A minibinder against a bacterial Nif11 domain-containing protein

A phenylalanine at the very end of the chain is the only aromatic residue in the binding site of this target, a bacterial Nif11 domain-containing protein. The rest of the site is helical, with leucines and lysines set among small residues such as alanine and glycine. All structures and binding outcomes here are computed, not measured.

Target sequence: MDIKAKIEELVKKAQTDKNFAANFAANPIKAIKDAMGINLPDDQLNAIVAGVKTKLNLDKASGLLGSAAKKLF

Starting binder: SNPTLRLIRAKAEAAKSPRARRMYEAHYDSYRGILEGGIDKSSLTAIRKLKSIVKGYKKDKPGAEEALAAIDAYEAKLKIYFAILQ

Backbone model:
Amino acid sequence: MDIKAKIEELVKKAQTDKNFAANFAANPIKAIKDAMGINLPDDQLNAIVAGVKTKLNLDKASGLLGSAAKKLF
Amino acid sequence: SNPTLRLIRAKAEAAKSPRARRMYEAHYDSYRGILEGGIDKSSLTAIRKLKSIVKGYKKDKPGAEEALAAIDAYEAKLKIYFAILQ
């Protein structure tokens, strides 16, 4: 399984599907299992959870780069 | 369109020298790439290039220190993300 591709898929889902976003926030392991429909080893599930959380934080942080950059001008 | 990108473009268009114009254009390209690009191996190079561009603005500009702190925070998150993907 390509963990990076799965993380990006789930990040996009969290950004476009409000129900999935809420479920992921409440219980990320269950939300991923329900969305993927397959069993994965716990270490892969944990990596996907961490990756999704970190990528969502990166997308938010890219906006903060813009807000901070405006103060340069 | 993104308000920060519009501001940087306006600065490039008003630039008084070719060197200043190139600096603003590099800033525009780097920030747009971060906003619109996916996360891949080149992302660390891109954020480090943005840091170099922002350092090139004089340190007496308002907000330069805050902008560099935001860039450092973004770089730190990138490193965490790549560590997860190993």
């Amino acid at each position: 399984m390509d963990i990076k591709a799965k993380i990006e898929e789930l990040v996009k889902k969290a950004q476009t599907d409000k129900n999935f976003a809420a479920n992921f926030a409440a219980n990320p392991i269950k939300a991923i299992k329900d969305a993927m429909g397959i069993n994965l080893p716990d270490d892969q599930l944990n990596a996907i959870v961490a990756g999704v959380k970190t990528k969502l934080n990166l997308d938010k942080a890219s906006g903060l780069l813009g807000s901070a950059a405006k103060k340069l001008f | 369109s993104n308000p920060t990108l519009r501001l940087i473009r306006a600065k490039a268009e008003a630039a008084k020298s070719p060197r200043a114009r190139r600096m603003y254009e590099a800033h525009y390209d780097s920030y747009r790439g971060i906003l619109e690009g996916g996360i891949d191996k080149s992302s660390l190079t891109a954020i480090r290039k943005l840091k170099s561009i922002v350092k090139g603005y004089k340190k007496d500009k308002p907000g330069a220190e805050e902008a560099l702190a935001a860039i450092d925070a973004y770089e730190a998150k990138l490193k965490i993300y790549f560590a997860i993907l190993q």

The binder has 86 residues in four helices. Helices 1 and 2 meet the end of the target, around its F73, while helix 4 runs along target residues A47 to L72. Each variant is made from the best design so far, the incumbent, and compared with it. Substitutions are always in the binder, and target residues are marked as such.

P62R/I80D/I84Q changes a loop proline with no lasting target contact and two helix 4 isoleucines: I80 grazes target T54, and I84 rests on target A47, A50 and G51. What the trio produces is far weaker predicted binding. No reliable bound arrangement emerges. Polar side chains may suit this small-residue surface poorly, but their effect cannot be separated from losing the proline.

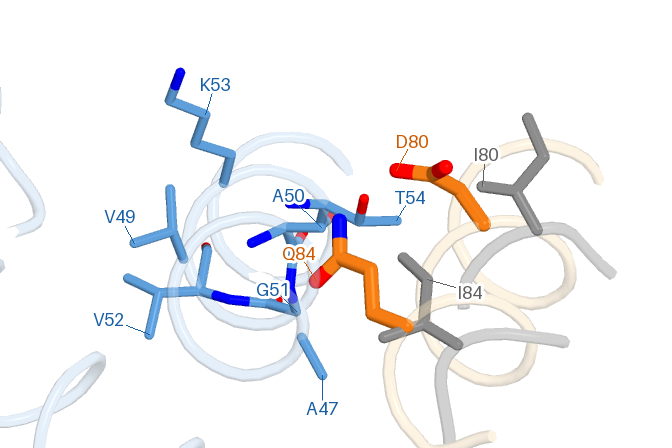
I84Q and I80D overlaid on the incumbent's pose near target A47, A50, G51 and T54, with old side chains gray, new ones orange and target residues blue. Dashes in these pictures mark polar contacts in a single prediction; the text follows the consensus of the predictions, so the two can differ.

Y31A cuts back a helix 2 tyrosine that lies against target L65 and G66 and hydrogen-bonds to the target backbone at S62 and G66. The Y31A form is predicted to grip far less tightly, and it cannot be placed with confidence. Glycine leaves a helix's backbone accessible, and tyrosine probably exploits this with both ring and hydroxyl, neither of which alanine has.

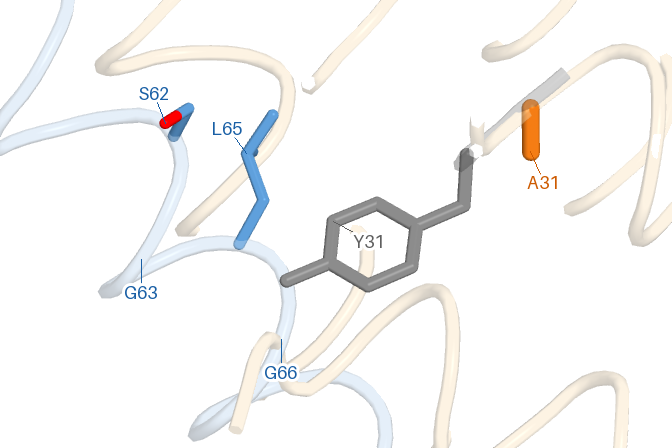
Y31A overlaid on the incumbent's pose beside target S62, L65 and G66.

L7M replaces a helix 1 leucine that touches target K70 and F73. With L7M, the modelled binder grips the target worse. The methionine only brushes target G63, and although binder A70 gains target L65, T4 stops packing against target G66 and Y31 loses target L65 and its bond to target S62. The longer, more flexible chain seems to shift how the target sits.

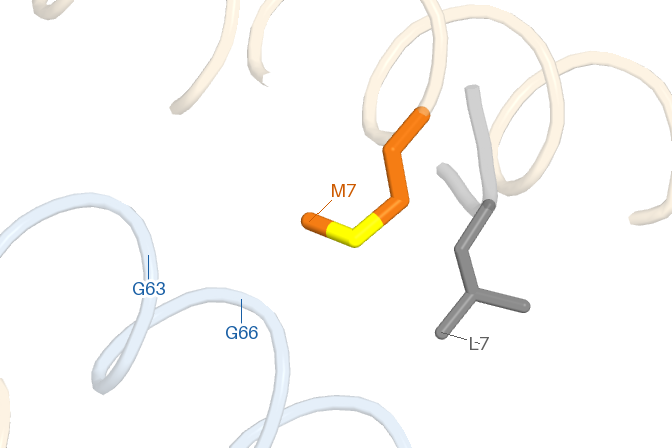
L7M near target G63 and G66, with the old binder overlaid on the new pose.

K77M/L78Y/I84L alters helix 4, where K77 meets target N57 and L58, L78 meets target L58, and I84 covers target A47, A50 and G51. This set is flagged as probably far looser than the incumbent in the prediction. M77 and Y78 keep the old partners, but L84 retains only target A50, and Y31 leaves target L65. Poorer fit may contribute, though no single substitution can be blamed.

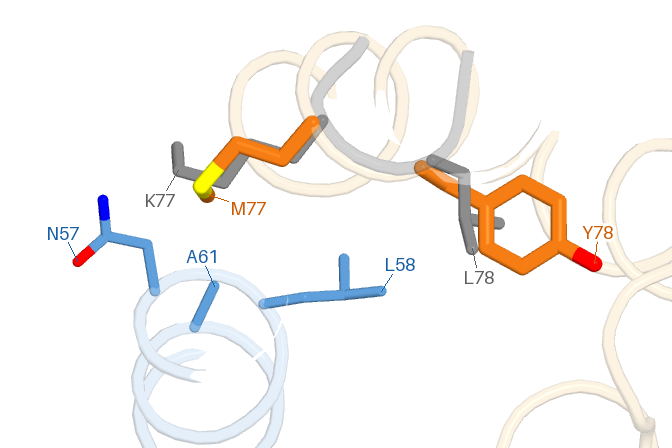
K77M and L78Y beside target N57, L58 and A61.

I8L/K61Y/K77L changes I8, which sits against target F73, the loop residue K61, which skims target L72, and K77, next to target N57 and L58. The combination produces much weaker computed binding. With no dependable model of the complex, contacts cannot show which change is responsible.

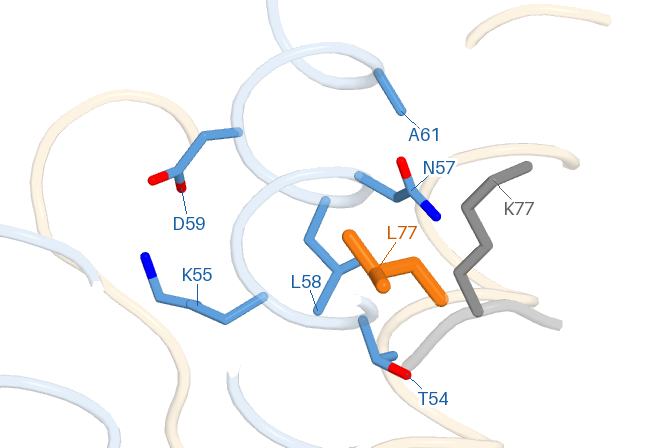
K77L overlaid on the incumbent's pose near target T54, N57 and L58.

I47V/E66D/Y74L involves I47, in faint contact with target L65, E66, salt-bridged to target K71, and Y74, spread across target L58, A61, S62 and L65. This form is expected to grip far less tightly, and its placement is uncertain. Each side chain gets smaller, so lost reach is a plausible cause: aspartate keeps the charge on a shorter stalk, and leucine covers less than a ring.

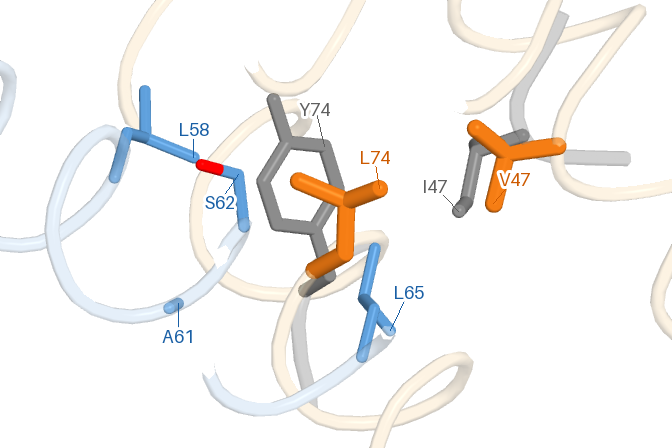
Y74L and I47V overlaid on the incumbent's pose beside target L58, A61, S62 and L65.

L7V/K61L/I84L replaces L7 at target K70 and F73, K61 at the edge of target L72, and I84 over target A47, A50 and G51. With these, the binder is predicted to grip far worse, and no clear binding mode appears. Both variants carrying I84L fare badly, which hints that isoleucine's shape matters without isolating it.

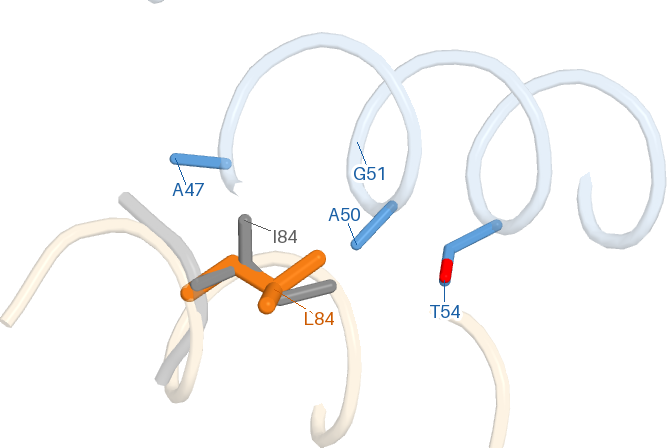
I84L overlaid on the incumbent's pose near target A47, A50 and G51.

Y74T/Y81M removes two helix 4 rings. Y74 covers the target from L58 to L65, and Y81 lies among target I7, G51, T54, K55 and L58. The prediction flags the pair as probably far looser than the incumbent. The complex is left undefined, perhaps because neither replacement fills the shallow spaces around target A61 and G51 as a flat ring does.

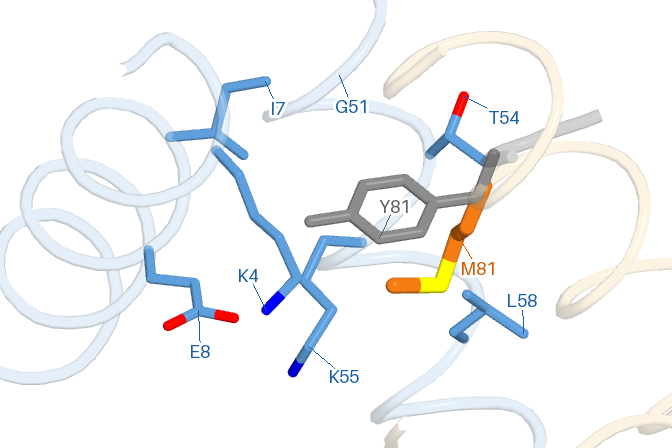
Y81M overlaid on the incumbent's pose among target I7, G51, T54, K55 and L58.

P62Y changes only the loop proline before helix 4, which has no persistent partner on the target. What it produces is far weaker modelled binding, without a trustworthy pose. Direct contacts do not explain this. Proline restricts the backbone and may hold the loop in shape, which would also fit the variant containing P62R.

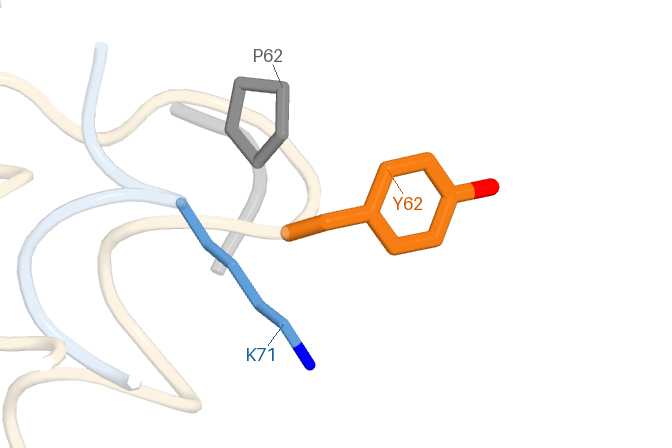
P62Y overlaid on the incumbent's pose near target K71.

Y74G deletes the side chain that spans target L58, A61, S62 and L65. The Y74G form is computed to grip far less tightly and finds no settled position. Glycine can destabilize a helix, but variants with leucine or threonine here also fare badly, so the missing ring is a likely common factor.

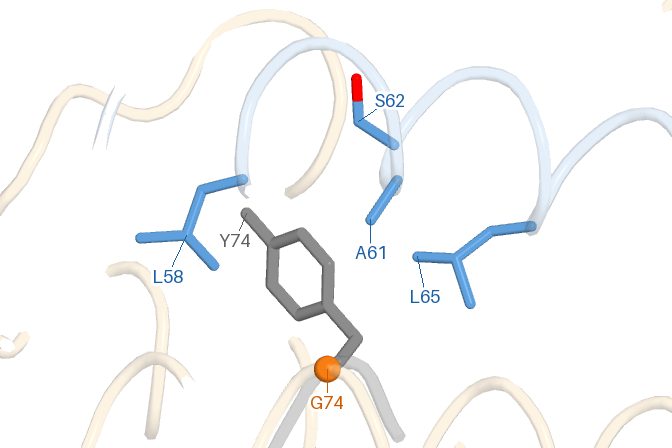
Y74G overlaid on the incumbent's pose beside target L58, A61, S62 and L65.

K61R/K77Q exchanges two lysines, one just reaching target L72 and the other lying along target N57 and L58. With this pair, the binder is predicted to grip better, and it becomes the incumbent. Q77 keeps both partners, adds target T54 and hydrogen-bonds to target N57, while R61 only grazes target K71 and L72. Binder A70 gains target L64 and L65, and I80 settles onto target T54, whereas I34 and Y74 lose target L65 and A67 loses target A68. Pairing a glutamine amide with an asparagine is a plausible source of the gain, though neither substitution is tested alone.

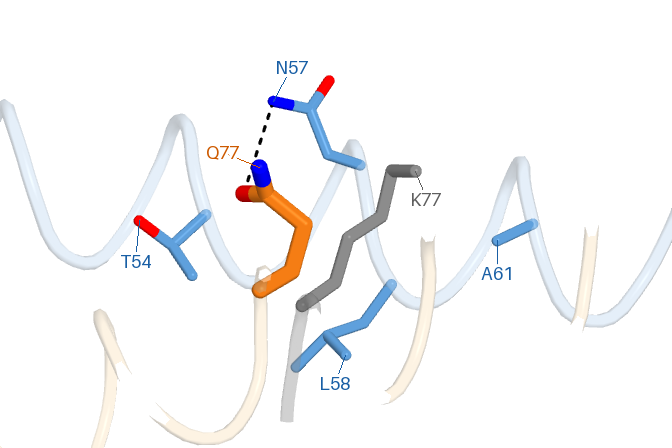
K77Q beside target T54, N57 and L58.

P3K/K11E alters helix 1, where P3 brushes target K70 and K11 leans on target F73. The pair is flagged as probably far looser than the incumbent in the model. Both new residues keep those contacts, and Y81 picks up target K55, but L7 loses target F73. Repulsion may matter more than packing: K3 is near a target lysine, and E11 is near the carboxylate that ends the target chain.

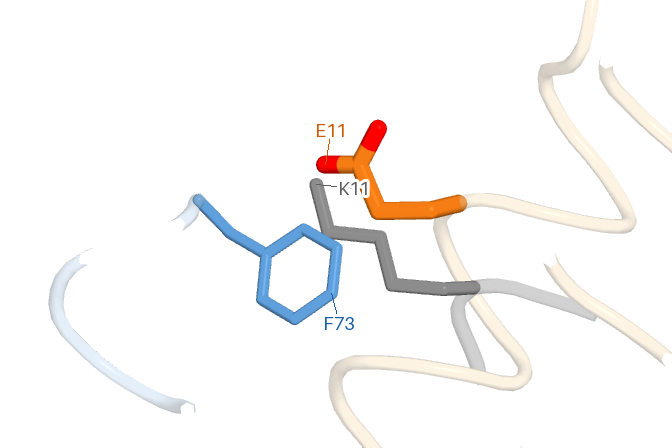
K11E beside target F73.

E66N/I80V/Y81K changes the salt-bridge partner of target K71, the isoleucine on target T54, and the tyrosine against target I7, G51 and T54. Together they produce far weaker predicted binding, with no credible placement. Losing the charge pair could hurt, as could trading a ring for a positive charge near target K4 and K55.

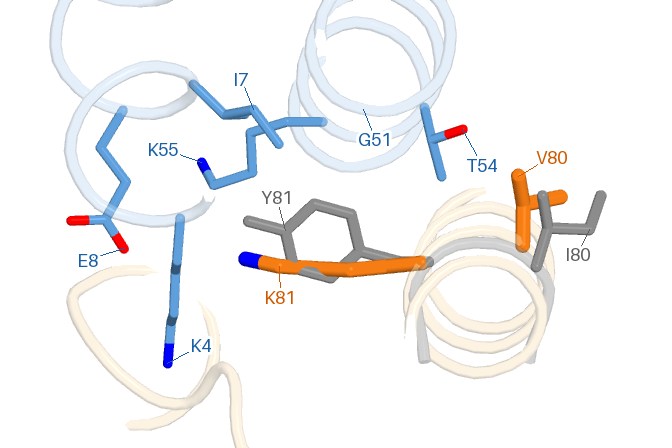
Y81K and I80V overlaid on the incumbent's pose near target I7, G51, T54 and K55.

A64W enlarges an alanine early in helix 4 that scarcely reaches target L72. The A64W form is expected to grip about as tightly, and it is not kept. The tryptophan does rest on target L72, but binder Y57 already covers that leucine, so further contact may add little.

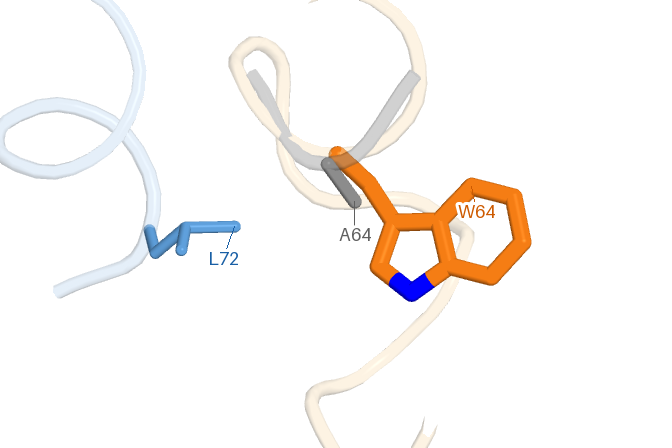
A64W beside target L72.

H27F replaces a helix 2 histidine that, in the incumbent, only skims target A69 and F73. With H27F, the binder is predicted to grip better, and the substitution is carried forward. F27 packs against both residues, binder M23 joins it on target F73, and P62 forms a backbone-to-backbone hydrogen bond with target L72. Meanwhile L7 loses target F73, and I39 loses its backbone bond to target K4. A nonpolar ring probably suits a methyl group and another phenyl ring better than polar histidine does.

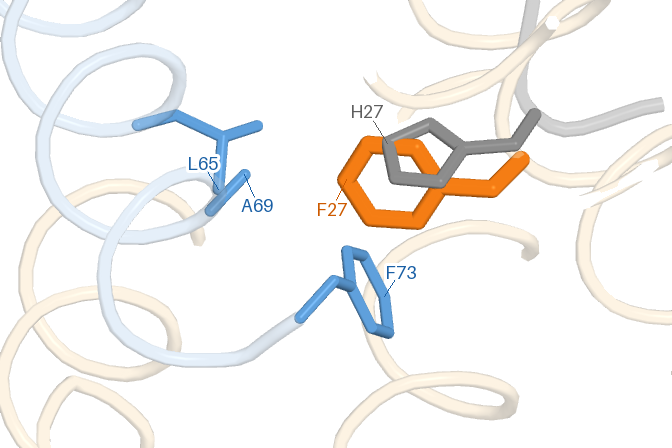
H27F beside target L65, A69 and F73.

I80K puts a charge in place of the isoleucine resting on target T54. The prediction flags it as probably indistinguishable from the incumbent, which stays. The lysine makes only glancing contact with that threonine, suggesting that close packing here contributes little.

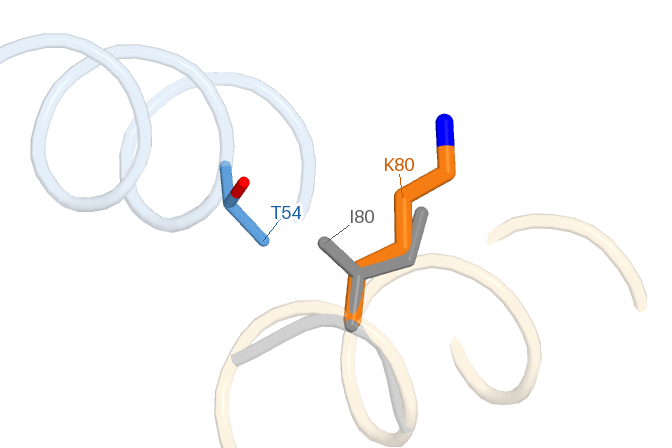
I80K beside target T54.

T4V/A10R/I39A changes T4, which touches target G66 and hydrogen-bonds to its backbone, A10, which has no regular target contact, and the loop residue I39, against target K55. What the three produce is tighter predicted binding, and all enter the incumbent. V4 gives up the hydrogen bond but touches target G66 and K70, A39 still meets target K55, and R10 finds no steady partner. Binder E66 adds target A68, and Y81 adds target K55. Valine may suit the hydrocarbon part of target K70, but the credit cannot be divided.

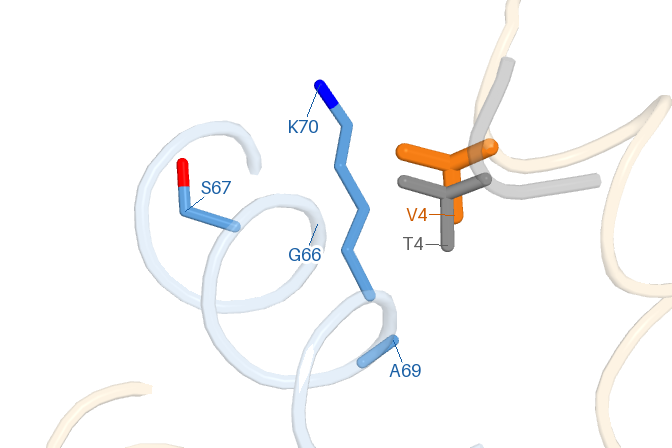
T4V beside target G66, A69 and K70.

L50V/I71M changes two residues facing target L65: L50 in helix 3 is at the limit of contact, and I71 in helix 4 presses against it. This form is modelled as gripping far less tightly. Both new side chains touch target L65, yet I34 loses target S62 and Y57 loses target L72. The contacts explain little of so large a drop, though altered packing between the binder's helices may be involved.

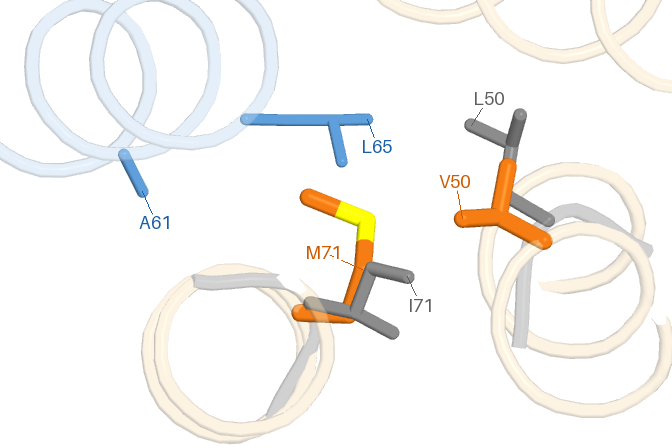
I71M and L50V beside target A61 and L65.

The best design overall is the starting binder with T4V/A10R/H27F/I39A/K61R/K77Q. It is predicted to bind far better than the start, with a confidently modelled interface.

Final binder: SNPVLRLIRRKAEAAKSPRARRMYEAFYDSYRGILEGGADKSSLTAIRKLKSIVKGYKKDRPGAEEALAAIDAYEAQLKIYFAILQ

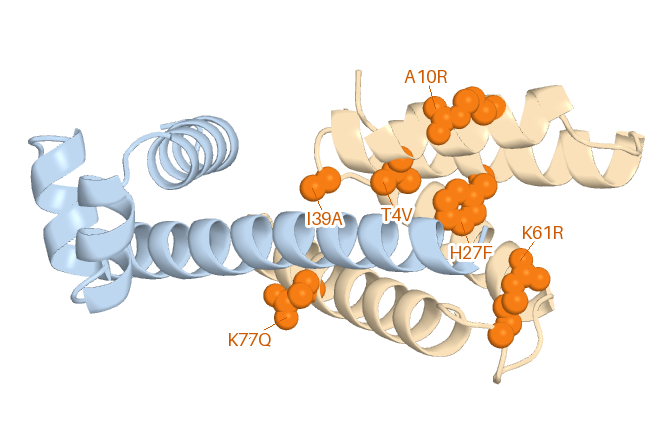
The final complex, with the target pale blue, the binder pale orange and side chains that differ from the start as orange spheres.

The predictions favor a binder that lays aromatic rings over the target's small residues and surrounds its terminal phenylalanine. Binder Y31 supplies packing and backbone hydrogen bonds around target S62 and G66, and Y74 covers target L58, A61 and S62; single substitutions support both. Y81 over target G51 and the branched I84 beside it also appear important, though they are changed only in combinations. Around target F73, the preferred setting is largely nonpolar, with phenylalanine at binder position 27 joined by I8, M23, Y24 and Y57.

The favored polar contacts are binder K11 at the target's chain end, E66 opposite target K71, Q77 opposite target N57 and R61 at the backbone of target L72, although none is tested alone. Position 80 tolerates lysine and position 64 tolerates tryptophan, without predicted gain. The predictions argue against shrinking the interface tyrosines, replacing the loop proline P62, or bringing like charges together. They also discourage treating hydrophobic side chains as interchangeable, since even L7M weakens modelled binding.